The starting design is a 93-residue minibinder that rests its first and third helices against a helix-turn-helix domain protein from Pelosinus.

Target: MTPFSLWLQIYIEENNLSQADLCRKTGFDDATINEHFRGVQSPSRKNIAVYAKAFNLPIDYINEITELYIDQGELITGRDKISRLYKALSLYNKKKLIAYADKLLTEQEKTALTNL

Starting design: MSEEEREEVRAAIATAVEVIKDYLRMKYRAYKRGRLPSEEQVRRLLRKADESIAKLRAQPPSEEIEKLLYMLEYVKAKAEKILEKVLAEEAAQ

The two are predicted to dock like this:
Amino acid sequence: MTPFSLWLQIYIEENNLSQADLCRKTGFDDATINEHFRGVQSPSRKNIAVYAKAFNLPIDYINEITELYIDQGELITGRDKISRLYKALSLYNKKKLIAYADKLLTEQEKTALTNL
Amino acid sequence: MSEEEREEVRAAIATAVEVIKDYLRMKYRAYKRGRLPSEEQVRRLLRKADESIAKLRAQPPSEEIEKLLYMLEYVKAKAEKILEKVLAEEAAQ
Repeated sequence: MTPFSLWLQIYIEENNLSQADLCRKTGFDDATINEHFRGVQSPSRKNIAVYAKAFNLPIDYINEITELYIDQGELITGRDKISRLYKALSLYNKKKLIAYADKLLTEQEKTALTNL
Repeated sequence: MSEEEREEVRAAIATAVEVIKDYLRMKYRAYKRGRLPSEEQVRRLLRKADESIAKLRAQPPSEEIEKLLYMLEYVKAKAEKILEKVLAEEAAQ
């Protein structure tokens, strides 16, 4: 599920359209529309421009919807943030980060056993 | 997890999705009409967002719930900016 897929649902409802109508309006094949509609993948920037033109909407309007999901990736999961920080750290500080993470896992395991 | 607990998680997720859709619908209709939503429409959306956030936070954490919480906080921040514009327009009349 992506914000863009939810917006496609709203657009179809508000305009009494089908997925087939989306194919005709955009020129995308059924598989591509299905992937965007089901939220399997977010549309590319090029694809967003196609949708904006097909719907006669400002591209900034469409971009806000897709950016809602893209922007939350760094805030929702720490994986991308940890990766970015790790890349920026010196070799020495990379080793310190790993050691500290190992320490935290050890303490977490001890706490779980104590709480049993 | 009990079936009742799984149903509560599903209901919280469904509620969050509906609030995000309500926001998108409100923005689309305002765009089509060329005017801001009513103060009551925006305040109702904000109440629904607060209720949905609370329901999600009561559930066991998961990546899906964290993503929904982020989306609802984004919706809430945007709706608060819209409310500011609505109130400013009303004061100018």

On the binder's first helix, L24 sits among target L6, W7 and I65, while Y28 lies against target Y11 and E14. Nearby, binder R25, K27 and R29 form salt bridges with target E13, E64 and E14, respectively. The third helix reaches target P3, L68 and I76. All structures and outcomes here are computed, and none has been confirmed by experiment.

The first candidate changes K to Y at position 21 and Y to I at position 28. It is predicted to bind far more weakly than the start. Both new side chains keep nonpolar contacts, but the hydrogen bonds to target Q9, N15 and Y61 disappear, a plausible cost.

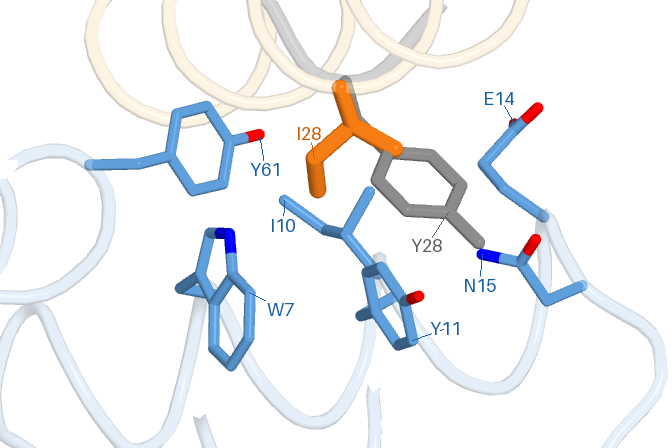
Y to I at position 28 near target Y11, E14 and N15, with the old binder overlaid on the new pose (old side chain gray, new orange, target blue). Throughout, dashed lines are the polar contacts of just the one model drawn; some don't hold up in repeat predictions, and the text doesn't count them.

Predicted affinity after Y to F at position 31 and M to K at position 71 is reduced. Binder F31 still meets target L57 and P58, but K71 loses the methionine's contact with target L68. A charged tip may suit that greasy patch poorly.

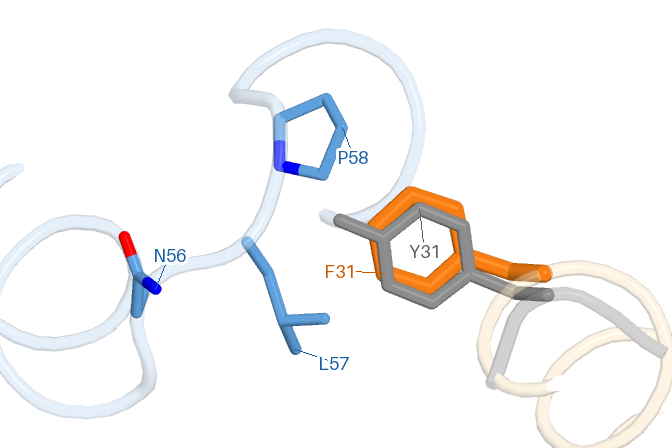
Y to F at position 31, beside target L57 and P58.

Y to Q at position 28, with E to R at position 63, is predicted to lower affinity. Glutamine retains only target Y11, giving up the tyrosine's hydrogen bonds and its contact with target E14. Position 63 has no lasting contact either way, so suspicion falls on 28.

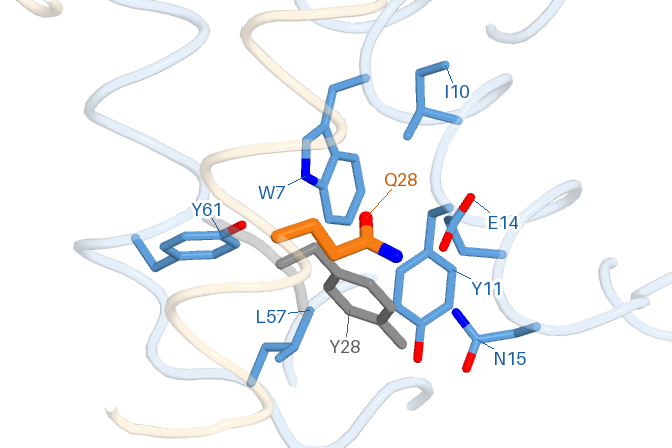
Y to Q at position 28, near target Y11, E14 and N15.

Next come Y to W at position 23 and K to R at position 78. Modelled binding is essentially unchanged. Binder W23 finds no steady partner, and R78 gains a salt bridge with target E64 to no net benefit.

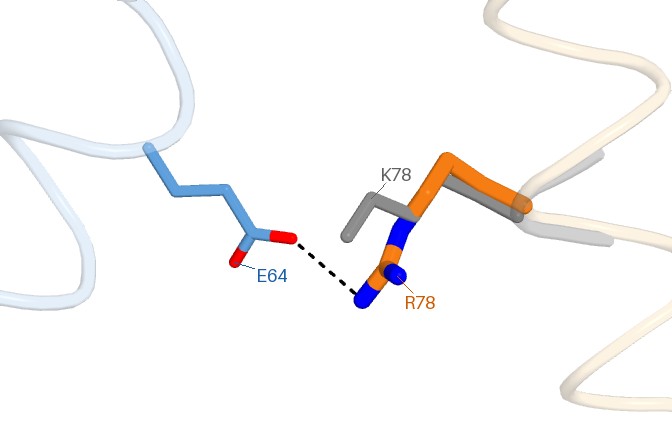
K to R at position 78, with target E64.

With L to V at position 24 and K to R at position 67, the candidate is expected to bind more weakly than the working design. The shorter valine trades target L6 for I10 and may underfill this hydrophobic site. Arginine adds contacts with target Y69 and I76, yet the pair still loses.

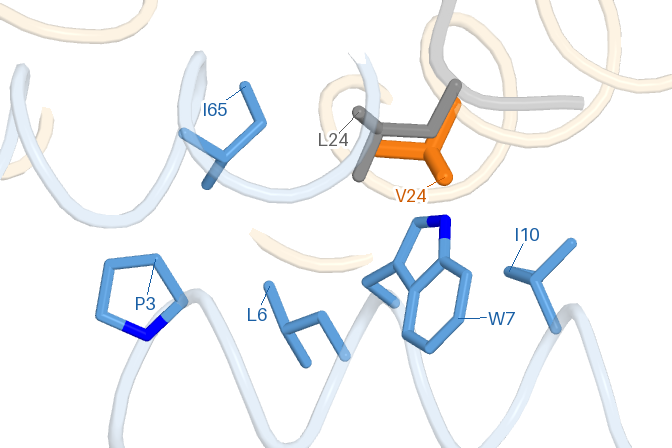
L to V at position 24, among target L6, W7, I10 and I65.

After L to W at position 24 and L to F at position 68, predicted affinity drops sharply. The binder can no longer be placed reliably, so its new contacts are unknown. Tryptophan may be too bulky for the leucine's site, though position 68, which only grazed target M1, could contribute.

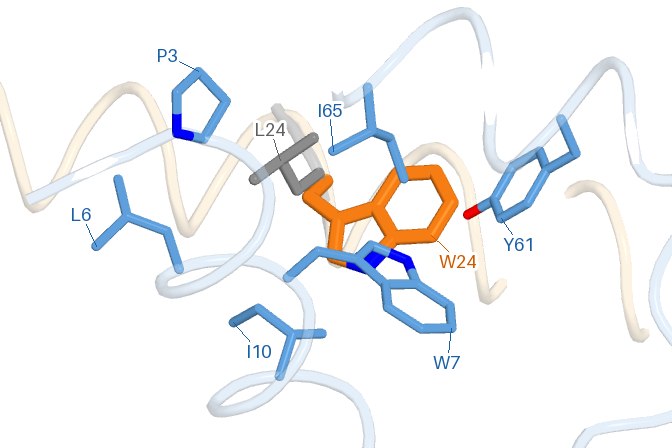
L to W at position 24, overlaid on the earlier pose near target L6, W7 and I65.

R to V at position 25 and E to Y at position 63 are computed to be strongly affinity-reducing. Valine keeps contact with target I10 but cannot form the salt bridge to target E13. With position 63 still unengaged, that lost charge pair is the likelier cause.

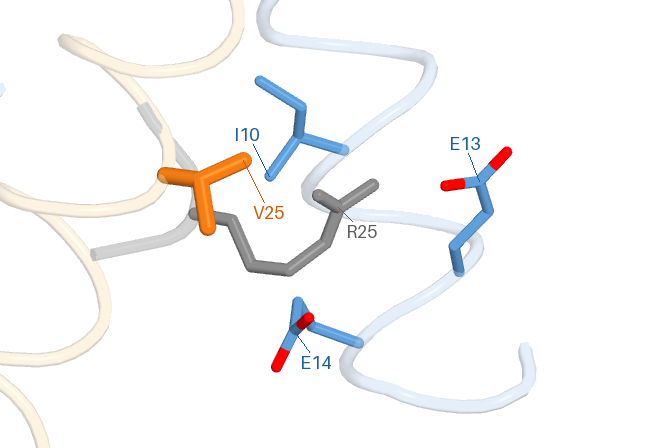
R to V at position 25, near target I10, E13 and E14.

The next substitutions are K to R at position 21 and Y to W at position 31. The predicted outcome is a decline in binding. Arginine preserves the lysine's contacts and adds a salt bridge to target E13, while tryptophan keeps target P58 but loses L57. Perhaps the larger ring fits that loop less well.

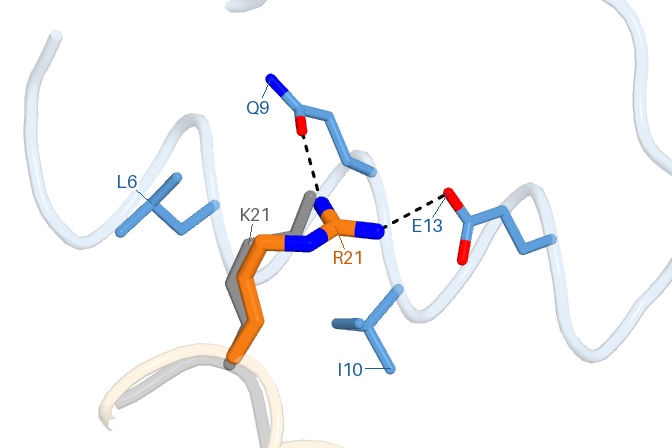
K to R at position 21, near target L6, Q9, I10 and E13.

A candidate with K to F at position 27 and Y to E at position 28 is predicted to bind far more weakly. No dependable pose emerges. Phenylalanine cannot replace the salt bridge to target E64, and glutamate would bring a like charge near target E14.

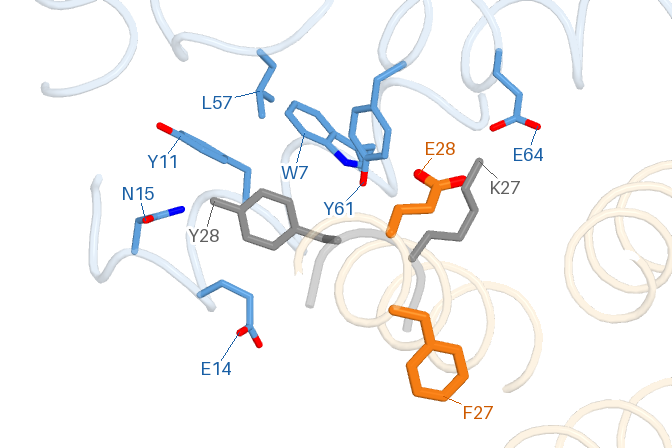
K to F at position 27 and Y to E at position 28, overlaid on the earlier pose near target Y11, E14 and E64.

Expected affinity after R to Q at position 25 and K to Y at position 27 is greatly reduced. The pose is again uncertain, but both substitutions remove positive charges that paired with target glutamates, E13 and E64.

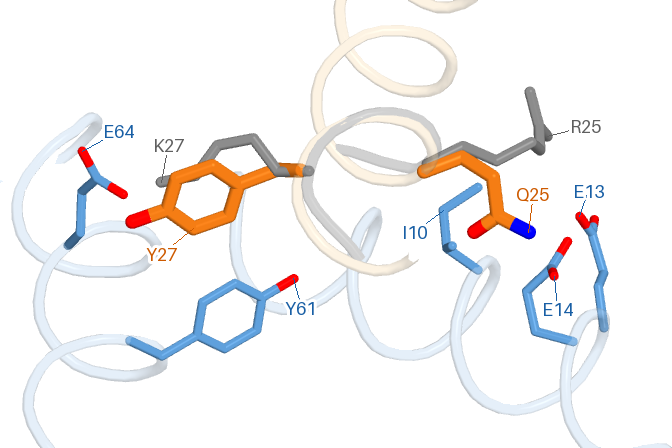
R to Q at position 25 and K to Y at position 27, overlaid on the earlier pose near target E13 and E64.

L to Y at position 24, with R to Y at position 25, is predicted to weaken binding severely. The model settles on no trustworthy arrangement. A hydroxyl may be unwelcome among target L6, W7 and I65, and the charge facing target E13 is gone too.

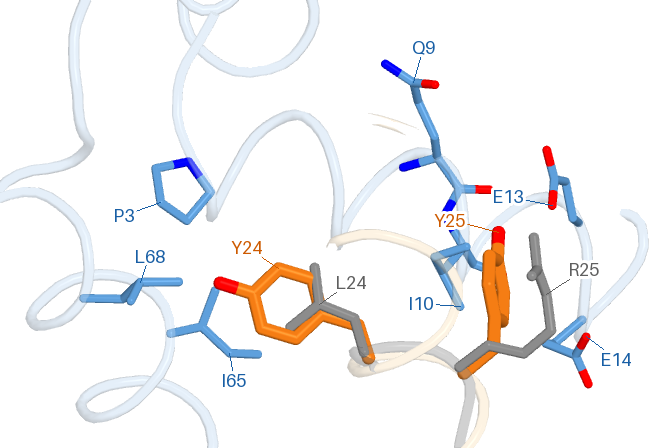
L to Y at position 24 and R to Y at position 25, overlaid on the earlier pose near target I10, E13 and I65.

On the third helix, K to E at position 67 is paired with Y to G at position 74. Modelled binding improves, and this becomes the working design. The old contacts with target Q72 and L68 vanish, while binder V17 and L68 now meet target M1, which the new glutamate just brushes. The binder may have resettled, but the contacts do not clearly explain the gain.

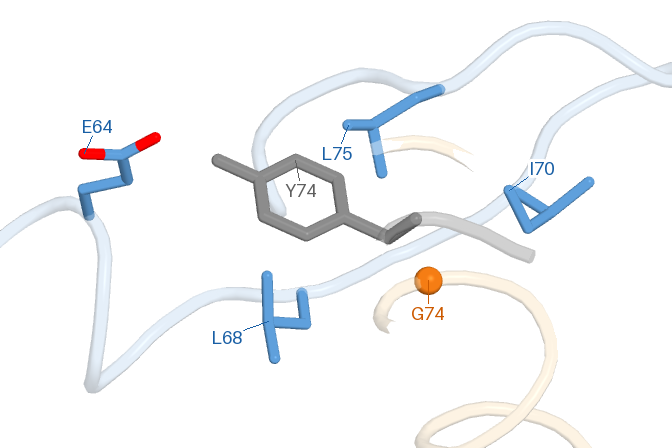
Y to G at position 74, near target E64, L68 and L75.

With E to D at position 67 and E to H at position 73, the candidate is predicted to bind more strongly than the working design, and replaces it. Histidine reaches target I76, where glutamate had no steady partner. Aspartate makes only glancing contact with target K87, instead of M1. Either substitution could be responsible.

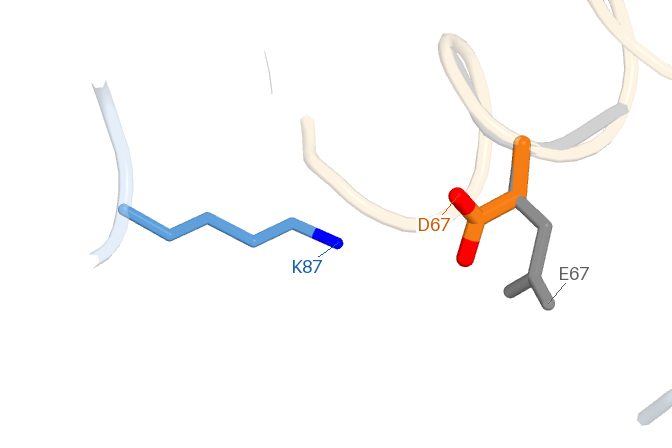
E to D at position 67, near target K87, with the old binder overlaid on the new pose.

Predicted affinity after Y to R at position 28 and Y to E at position 70 falls steeply. Arginine forms a salt bridge with target E14 but abandons Y11, Y61 and N15. Glutamate puts a negative charge near target D80, which the tyrosine had touched, probably causing repulsion. Binder K21 and R25 also lose their salt bridges to target E13.

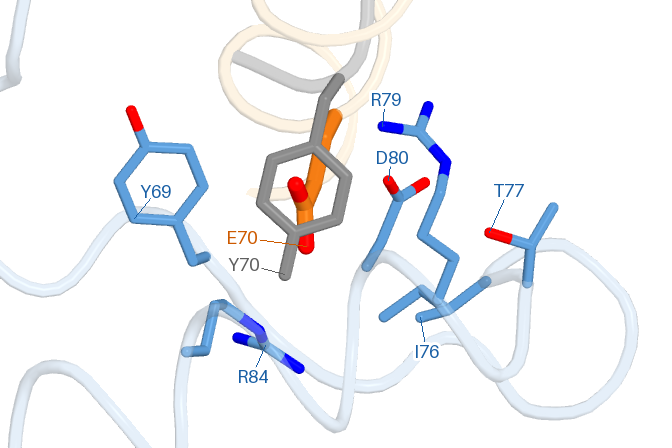
Y to E at position 70, near target Y69 and D80.

L to F at position 24 and Y to L at position 28 are computed to be affinity-enhancing, and both are carried forward. Phenylalanine keeps target L6, W7 and I65 and adds P3, I10 and T66, suggesting that a plain ring fills this site well. Leucine holds target Y11 and E14 without the hydrogen bond to N15, while binder K32 bonds to the backbone of target E14. Binder K21 and K27 lose salt bridges, so neither those nor the tyrosine's hydrogen bond is indispensable here.

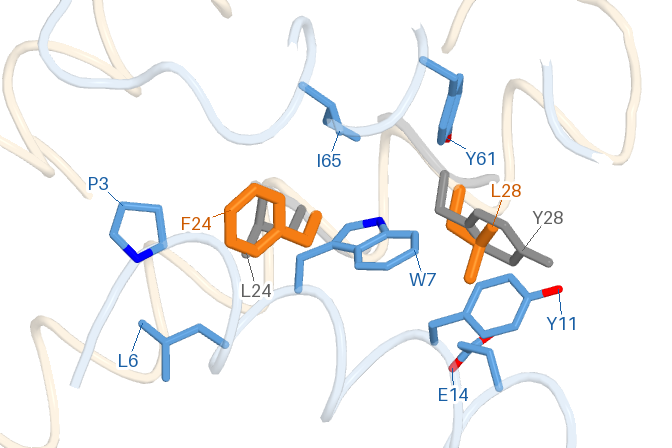
L to F at position 24 and Y to L at position 28, among target L6, W7, Y11 and I65.

Another candidate takes Y to F at position 23 and L to F at position 28. Predicted binding stays about the same, so the working design stands. Binder F28 meets target Y11 and E14 just as leucine does, while F23 only skims target I65 and L68, where tyrosine rested against L68.

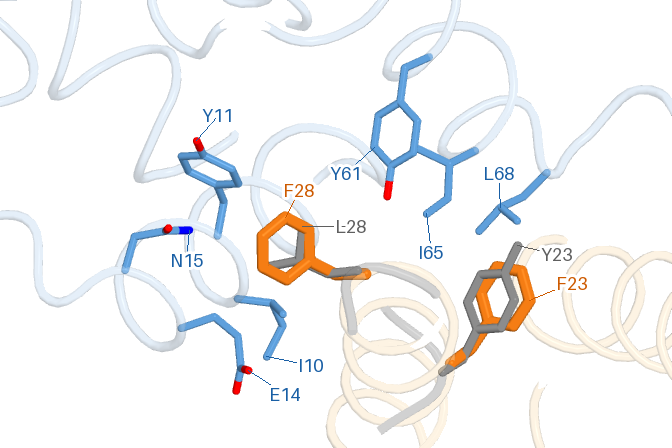
Y to F at position 23 and L to F at position 28, near target Y11, E14, I65 and L68.

The best design overall carries F24, L28, D67, H73 and G74. It has a confidently modelled interface and is predicted to bind far more strongly than the start.

Final design: MSEEEREEVRAAIATAVEVIKDYFRMKLRAYKRGRLPSEEQVRRLLRKADESIAKLRAQPPSEEIEDLLYMLHGVKAKAEKILEKVLAEEAAQ

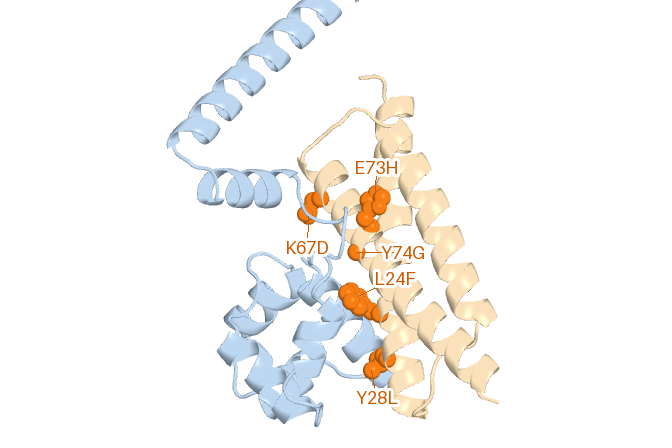
The final complex, with the target pale blue, the binder pale orange and side chains that differ from the start as orange spheres.

For this target, the predictions favor a first helix with a hydrophobic center and positively charged flanks. Position 24 does best with phenylalanine, set among target P3, L6, W7, I10, I65 and T66. Alongside it, leucine or phenylalanine at 28 covers target Y11. Arginines at 25 and 29 pair with target E13 and E14, K21 hydrogen-bonds to target Q9, and Y31 lies along target L57 and P58. On the third helix, the favored design keeps Y70 and M71 against target Y69 and its surroundings, adds D67 and H73, and needs no side chain at 74.

The predictions argue against valine, tryptophan or tyrosine at 24, charged residues at 28, removing the arginine at 25, and placing an acid near target D80. Because every substitution comes with a partner, these preferences remain inferences from pairs.